A helical minibinder for a DUF1840 protein

The target is a DUF1840 domain-containing protein from Uliginosibacterium sp., possibly just one domain of it.

Target sequence: MLTTFTSKADADVIMFGDVASQILALLGKDPQDAQGILTLEQLPAALARLQQVAEQNRRESAVTAARVEDDEDERIHAHDTAVNLAQRIVPLQDMLRRALQAQTPVIWRNTGQRNG

Starting binder, 67 residues: SDASLRKILRYLLRYKKEVKAAGDAKKAKTLKKDIEHFLEFLEDQGFDRVIKEMREAYRELKAFANA

In silico complex, binder last:
Amino acid sequence: MLTTFTSKADADVIMFGDVASQILALLGKDPQDAQGILTLEQLPAALARLQQVAEQNRRESAVTAARVEDDEDERIHAHDTAVNLAQRIVPLQDMLRRALQAQTPVIWRNTGQRNG
Amino acid sequence: SDASLRKILRYLLRYKKEVKAAGDAKKAKTLKKDIEHFLEFLEDQGFDRVIKEMREAYRELKAFANA
Repeated sequence: MLTTFTSKADADVIMFGDVASQILALLGKDPQDAQGILTLEQLPAALARLQQVAEQNRRESAVTAARVEDDEDERIHAHDTAVNLAQRIVPLQDMLRRALQAQTPVIWRNTGQRNG
Repeated sequence: SDASLRKILRYLLRYKKEVKAAGDAKKAKTLKKDIEHFLEFLEDQGFDRVIKEMREAYRELKAFANA
């Protein structure tokens, strides 16, 4: 699944797979919807939620890296799959911040969500 | 799909009623901007029924917010 976030104030932000689904759910959206909107009223809470998610991810990634450190193959795999969620959502955080400042909503779309 | 667009429509129309009932002109102006951008998205996809309902909601909020 590929999720594209669009704002008049910014370039598109693209997210993939389970990360995109998790973020949509955390923002109170249904990842199964083909598209949706983050309204101006929803943007402050959405931005705050992303900041919380990024902070928790930074803490969890540090713990995971420490635990996997003594297994080279597992450490390499864990590092790749845990490519920092906090870093992945920075462009979306910036988009929401700029959208709020510009007073424009964010529309998101899902593509490639078919299983079949 | 049409289902997700209708879900957005229902949400925005419900919120419009709440904003008008509360008499909140500031939220009416921000909701009007939400509807404007959603209309631009809809026009690219040709969903006439949803477009007509959103245009009506836009006009109502514009009049309310400027009153």

The site includes the target's strand residues Gln35 to Ile37, Ile107 and Arg109, a helical stretch from Leu40 to Gln42, and nearby loops. The binder meets it with its first two helices. All structures and binding effects here come from computation, not measurement. Each mutant is built on the best design so far and compared with it, and every swap is in the binder.

What happens when S4K and Y11L are made together? In helix 1, Ser4 lies against the target's Asp33 and Ala34 and hydrogen-bonds to Gln35, while Tyr11 hydrogen-bonds to the target's Gln42. The mutant is predicted to bind far worse, with no reliable placement on the target. Losing two hydroxyl groups may be the cause, but the swaps cannot be judged separately.

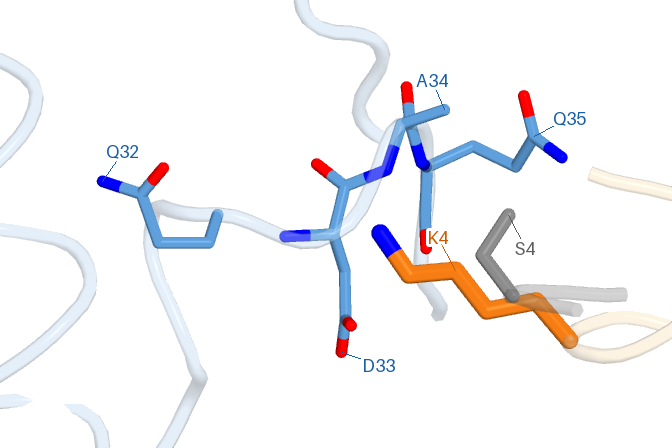
S4K overlaid on the earlier pose near target Asp33, Ala34 and Gln35, with the old side chain gray, the new one orange and target residues blue. Throughout, dashed lines are the polar contacts of just the one model drawn; the text follows the consensus of the predictions, so the two can differ.

How do D34S and H37D fare in helix 2? Asp34 touches the target's Thr39 and Leu40 and hydrogen-bonds to the Leu40 backbone. His37 rests against the target's Lys8, Thr104 and Pro105, hydrogen-bonding to Thr104. Predicted binding is sharply reduced, and the pose becomes uncertain. Both new side chains are shorter and may fall short of their partners.

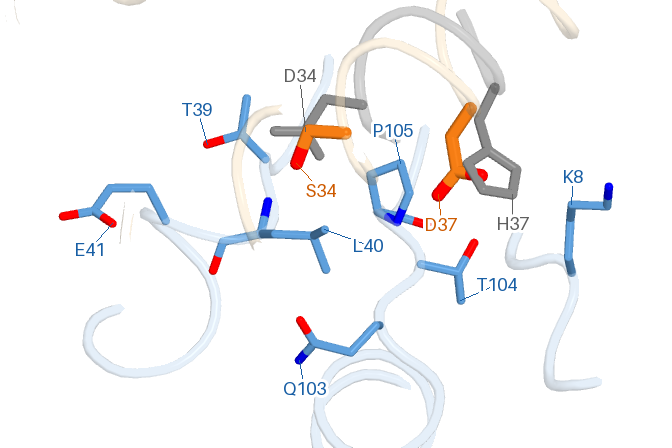
D34S and H37D overlaid on the earlier pose near target Lys8, Thr39, Leu40, Thr104 and Pro105.

What does the charge reversal E40K do? The binder's Glu40 forms a salt bridge with the target's Lys8. This mutant ranks lower and has no dependable pose, plausibly because two positive charges now face each other.

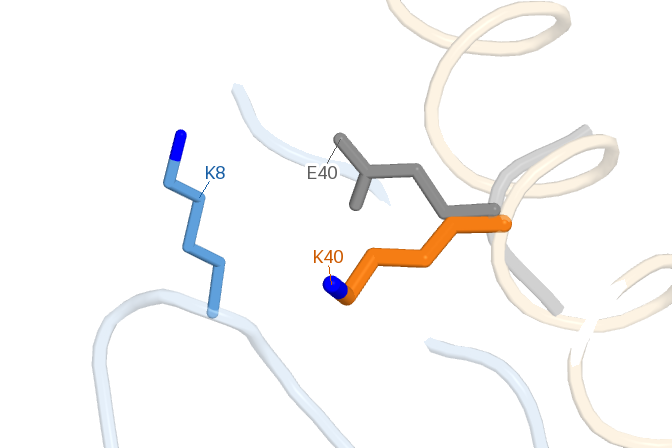
E40K beside target Lys8.

What about removing one carbon with I8V? The binder's Ile8 lies across the target's Gln35, Gly36 and Ile37. Predicted binding is essentially unchanged, and isoleucine stays. Valine touches only Gly36, which suggests that a branched hydrophobic group over this glycine is enough.

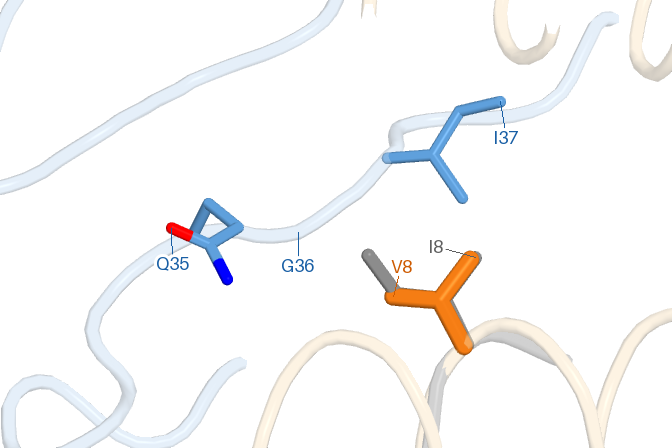
I8V beside target Gln35, Gly36 and Ile37.

How does L5E affect helix 1? Leu5 leans on the target's Gln35. The swap is predicted to diminish binding greatly, leaving no clear pose. A carboxylate is costly to shield from water, so it may be a poor substitute for leucine's nonpolar surface.

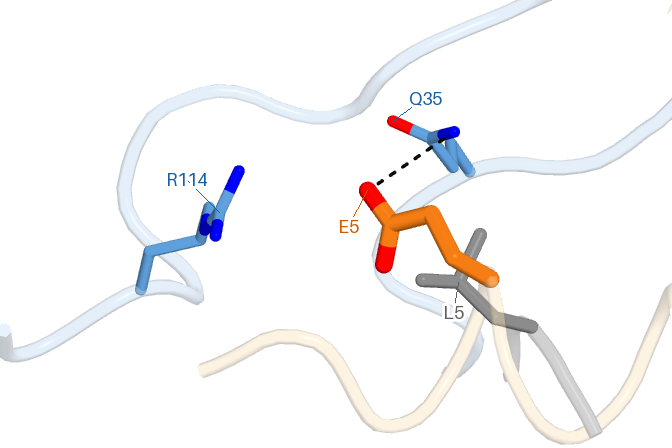
L5E with target Gln35 and Arg114.

What follows from Y11Q? The binder's Tyr11 hydrogen-bonds to the target's Gln42. The modelled interface deteriorates, and the binder's position is in doubt. Glutamine can also form hydrogen bonds, but probably lacks the ring's reach and rigidity.

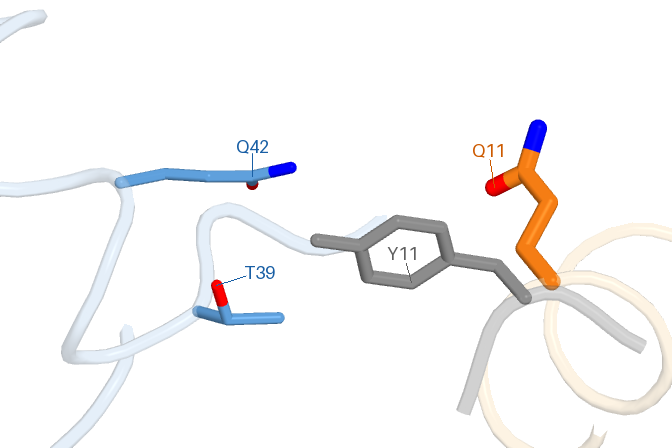
Y11Q near target Thr39 and Gln42.

What if helix 2 takes the larger pair D34E and H37Y? Asp34 holds the backbone of the target's Leu40, and His37 sits among the target's Lys8, Thr104 and Pro105. The pair is predicted to bind worse, without a settled pose. A displaced carboxylate or a bulkier ring could each be responsible.

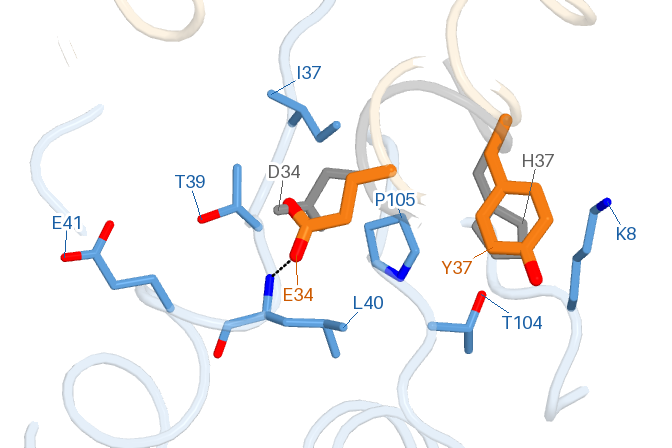
D34E and H37Y near target Lys8, Thr39, Leu40, Thr104 and Pro105.

What is the effect of Y15R? Tyr15, in helix 1, touches and hydrogen-bonds to the target's Glu41. The swap is predicted to boost binding, and this mutant becomes the best design so far. Arg15 forms a salt bridge with Glu41, probably gaining from charge attraction that neutral tyrosine cannot offer.

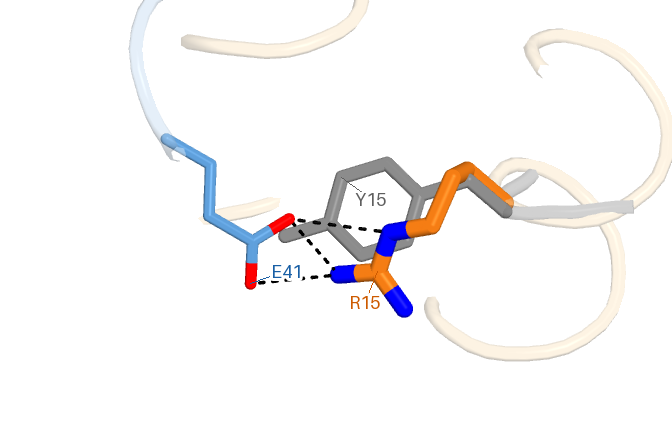
Y15R beside target Glu41.

How does the design respond to I8A with D34S? Ile8 covers the target's strand at Gln35 to Ile37, and Asp34 bonds to the backbone of the target's Leu40. The mutant ranks far lower and cannot be placed reliably. Alanine offers little packing surface and serine lacks aspartate's charge, so either could contribute.

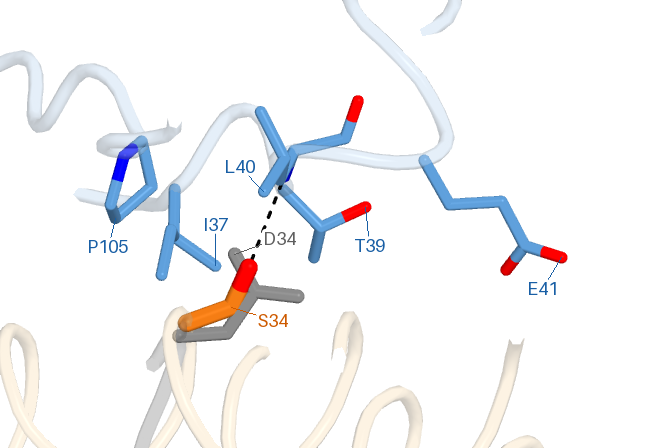
D34S near target Ile37, Thr39, Leu40 and Pro105.

What comes of combining R15I and F41K? Arg15 pairs with the target's Glu41, while the binder's Phe41, in helix 2, rests on the target's Gln35, Ile107 and Arg109. Predicted binding is greatly reduced, and no trustworthy pose emerges. The mutant gives up a salt bridge and also puts a positive charge near Arg109 in place of a ring.

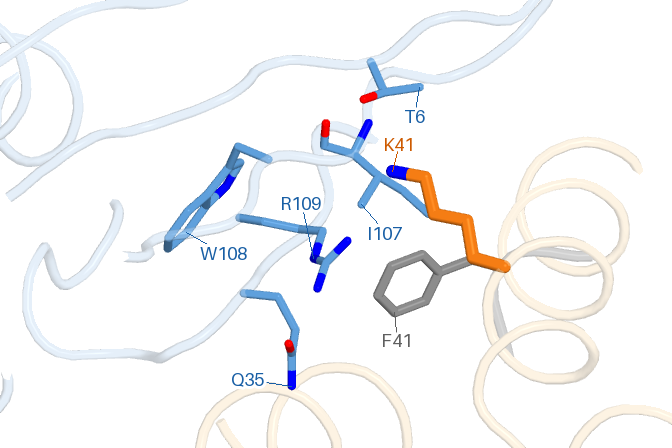
F41K overlaid on the earlier pose near target Gln35, Ile107 and Arg109.

And R15I alone? Again the residue replaced is the arginine paired with the target's Glu41. It too is predicted to bind far worse, with an uncertain pose. Unlike tyrosine or arginine, isoleucine offers Glu41 no polar partner, the likely reason. This swap could account for the previous result, so the cost of F41K remains unknown.

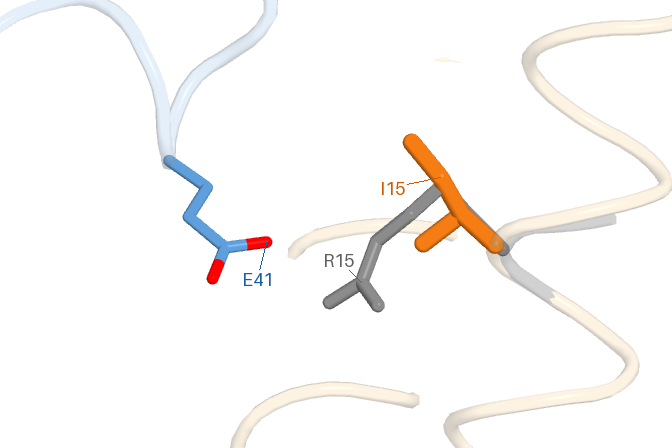
R15I beside target Glu41.

What does K32M bring? The binder's Lys32, in helix 2, makes no consistent contact with the target. Predicted binding is improved, and Met32 joins Arg15 in the best design so far. Methionine makes no consistent contact either, so the contacts do not explain the gain.

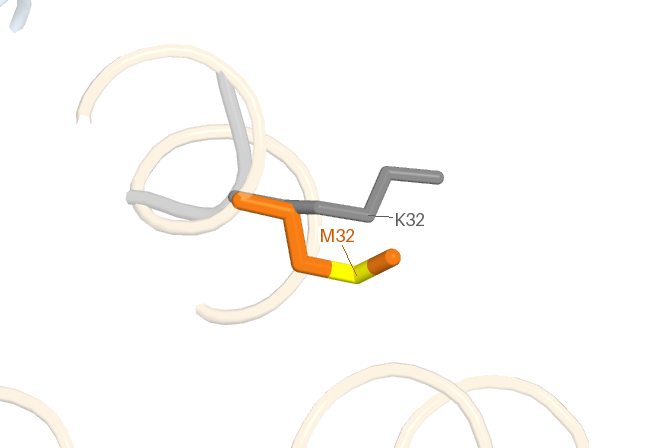
K32M, with no target residue close enough to be drawn.

How do H37E and R49E perform together? His37 touches the target's Lys8, Thr104 and Pro105 and hydrogen-bonds to Thr104, whereas Arg49, in helix 3, has no lasting target contact. The mutant ranks higher, and both swaps are carried forward. Glu37 touches only Pro105, Glu49 still has no lasting contact, and the binder's Phe41 loses touch with the target's Arg109. These contacts do not explain the gain, and neither swap can be credited alone.

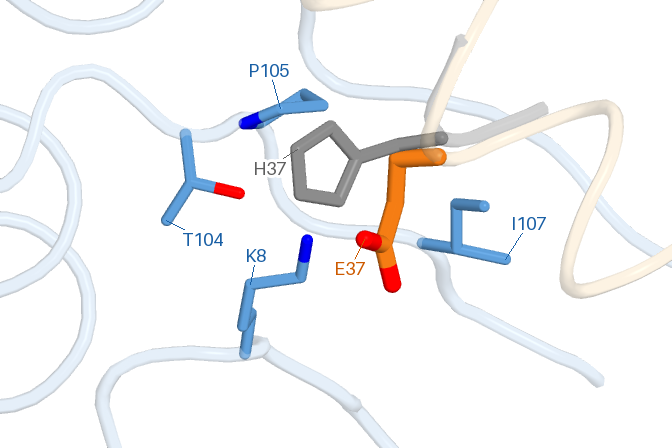
H37E near target Lys8, Thr104, Pro105 and Ile107.

What does D34S do by itself? Asp34 now touches the target's Thr39 and hydrogen-bonds to the Leu40 backbone. The modelled interface deteriorates markedly. Ser34 keeps both contacts and adds the target's Pro105, but other binder residues shift: Phe38 meets Ile37 and Ile107, Phe41 trades Gln35 for Arg109, and Tyr11 leaves Thr39. Aspartate's carboxylate may be the stronger backbone anchor, with a length that sets how the binder sits. This swap may also have contributed to both earlier losses that included it.

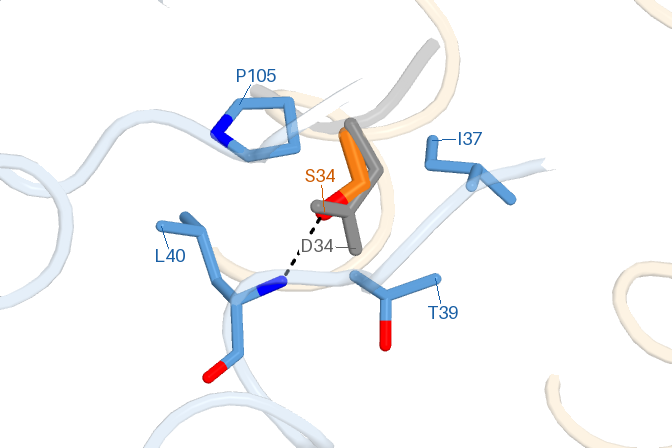
D34S near target Ile37, Thr39, Leu40 and Pro105.

What happens with S4H? The binder's Ser4 now nestles against the target's Asp33 and Gln35, hydrogen-bonding to the latter. The swap is predicted to diminish binding severely, and the pose is unresolved. The ring may be too large for this close approach, as lysine may have been.

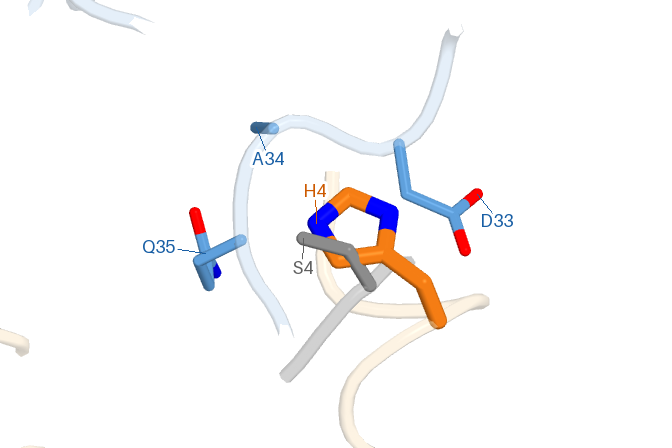
S4H beside target Asp33, Ala34 and Gln35.

How does S1D play out at the binder's N-terminus? Ser1 hydrogen-bonds through its backbone to the target's Gln35. Predicted binding is about the same, and serine is retained. Asp1 keeps that bond, which needs no particular side chain, and the binder's Phe41 regains contact with the target's Arg109 to no evident benefit.

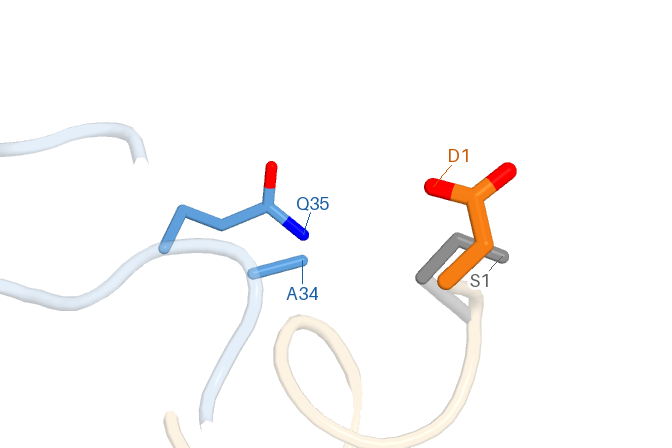
S1D beside target Ala34 and Gln35.

What about L12W? Leu12, in helix 1, only grazes the target's Thr39. The mutant is predicted to bind much worse and finds no convincing pose. Tryptophan may crowd the target or disturb the packing of the binder's own helices.

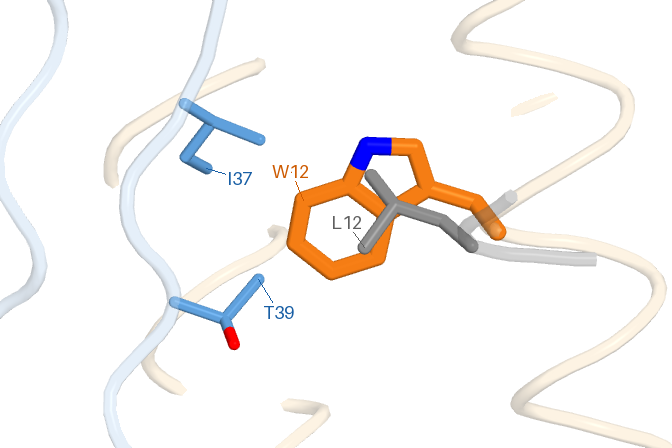
L12W overlaid on the earlier pose near target Ile37 and Thr39.

What is the result of I8F with Y11F? Ile8 spans the target's Gln35 to Ile37, and Tyr11 now lies on the target's Thr39 as well as bonding to Gln42. Predicted binding is heavily reduced, with the placement in doubt. A ring at position 8 may crowd the strand, and Phe11 lacks the bonding hydroxyl, but their shares cannot be separated.

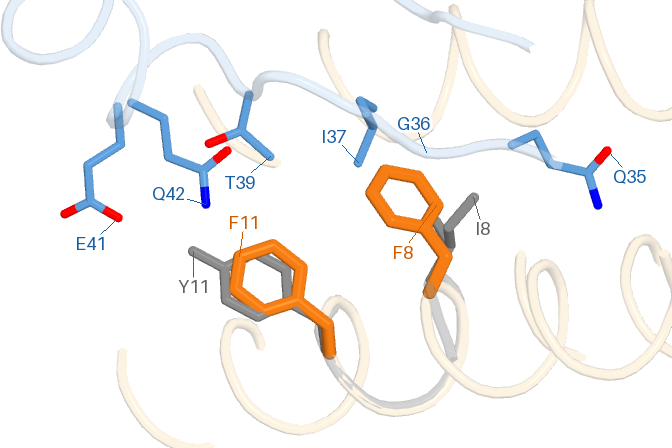
I8F and Y11F overlaid on the earlier pose near target Gln35 to Ile37, Thr39 and Gln42.

How does S4N compare? Ser4 touches the target's Asp33 and Gln35 and hydrogen-bonds to Gln35. The mutant ranks far lower. Asn4 keeps these contacts and adds a bond to the Gln35 backbone, yet the binder's Ser1, Ile8 and Tyr11 lose their contacts with Gln35, Ile37 and Thr39, respectively. The larger side chain probably nudges helix 1 out of position, costing more than the extra bond returns.

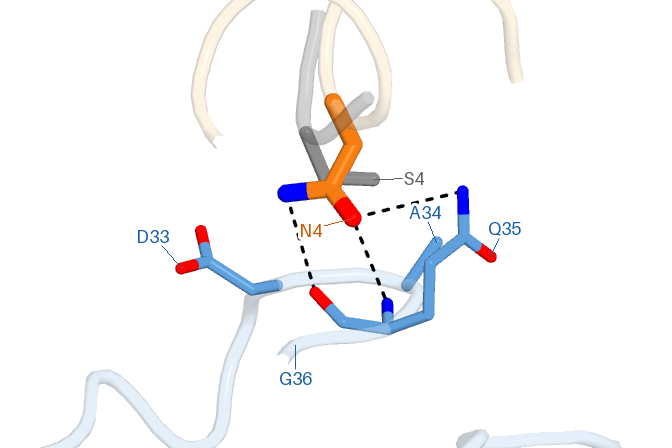
S4N beside target Asp33, Ala34, Gln35 and Gly36.

The best design overall carries Y15R, K32M, H37E and R49E. It is predicted to bind far better than the start, with a confidently modelled interface.

Final sequence: SDASLRKILRYLLRRKKEVKAAGDAKKAKTLMKDIEEFLEFLEDQGFDEVIKEMREAYRELKAFANA

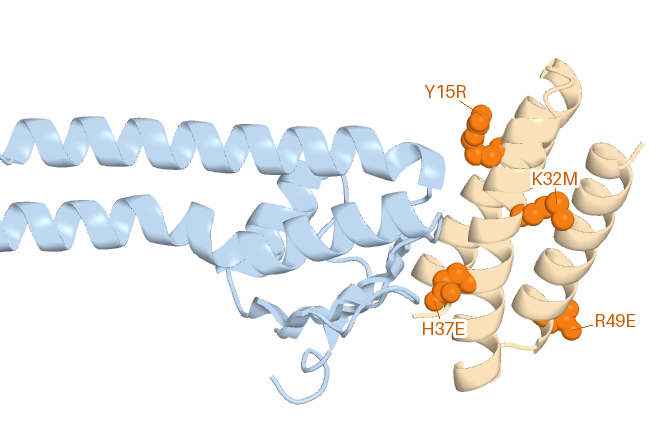
The final complex, with the target pale blue, the binder pale orange and the changed side chains as orange spheres.

For this target, the predictions favor a close fit of helix 1 against the Gln35 to Ile37 strand, using a small serine at binder position 4, a nonpolar leucine at 5, and isoleucine or valine at 8. Further along, they favor Tyr11 reaching the target's Gln42 and Arg15 pairing with its Glu41. In helix 2, they favor Asp34 on the target's Leu40 backbone. The binder's Thr30, Lys33 and Phe41 add packing, though none was varied alone. Met32 and the Glu37 and Glu49 pair are favored for reasons the contacts leave open.

The predictions argue against extra bulk at binder positions 4 and 12, an acid at 5, glutamine at 11, isoleucine at 15, serine at 34, and a lysine at 40 facing the target's Lys8. They also warn that an added contact may not help if the rest of the binder shifts to make it.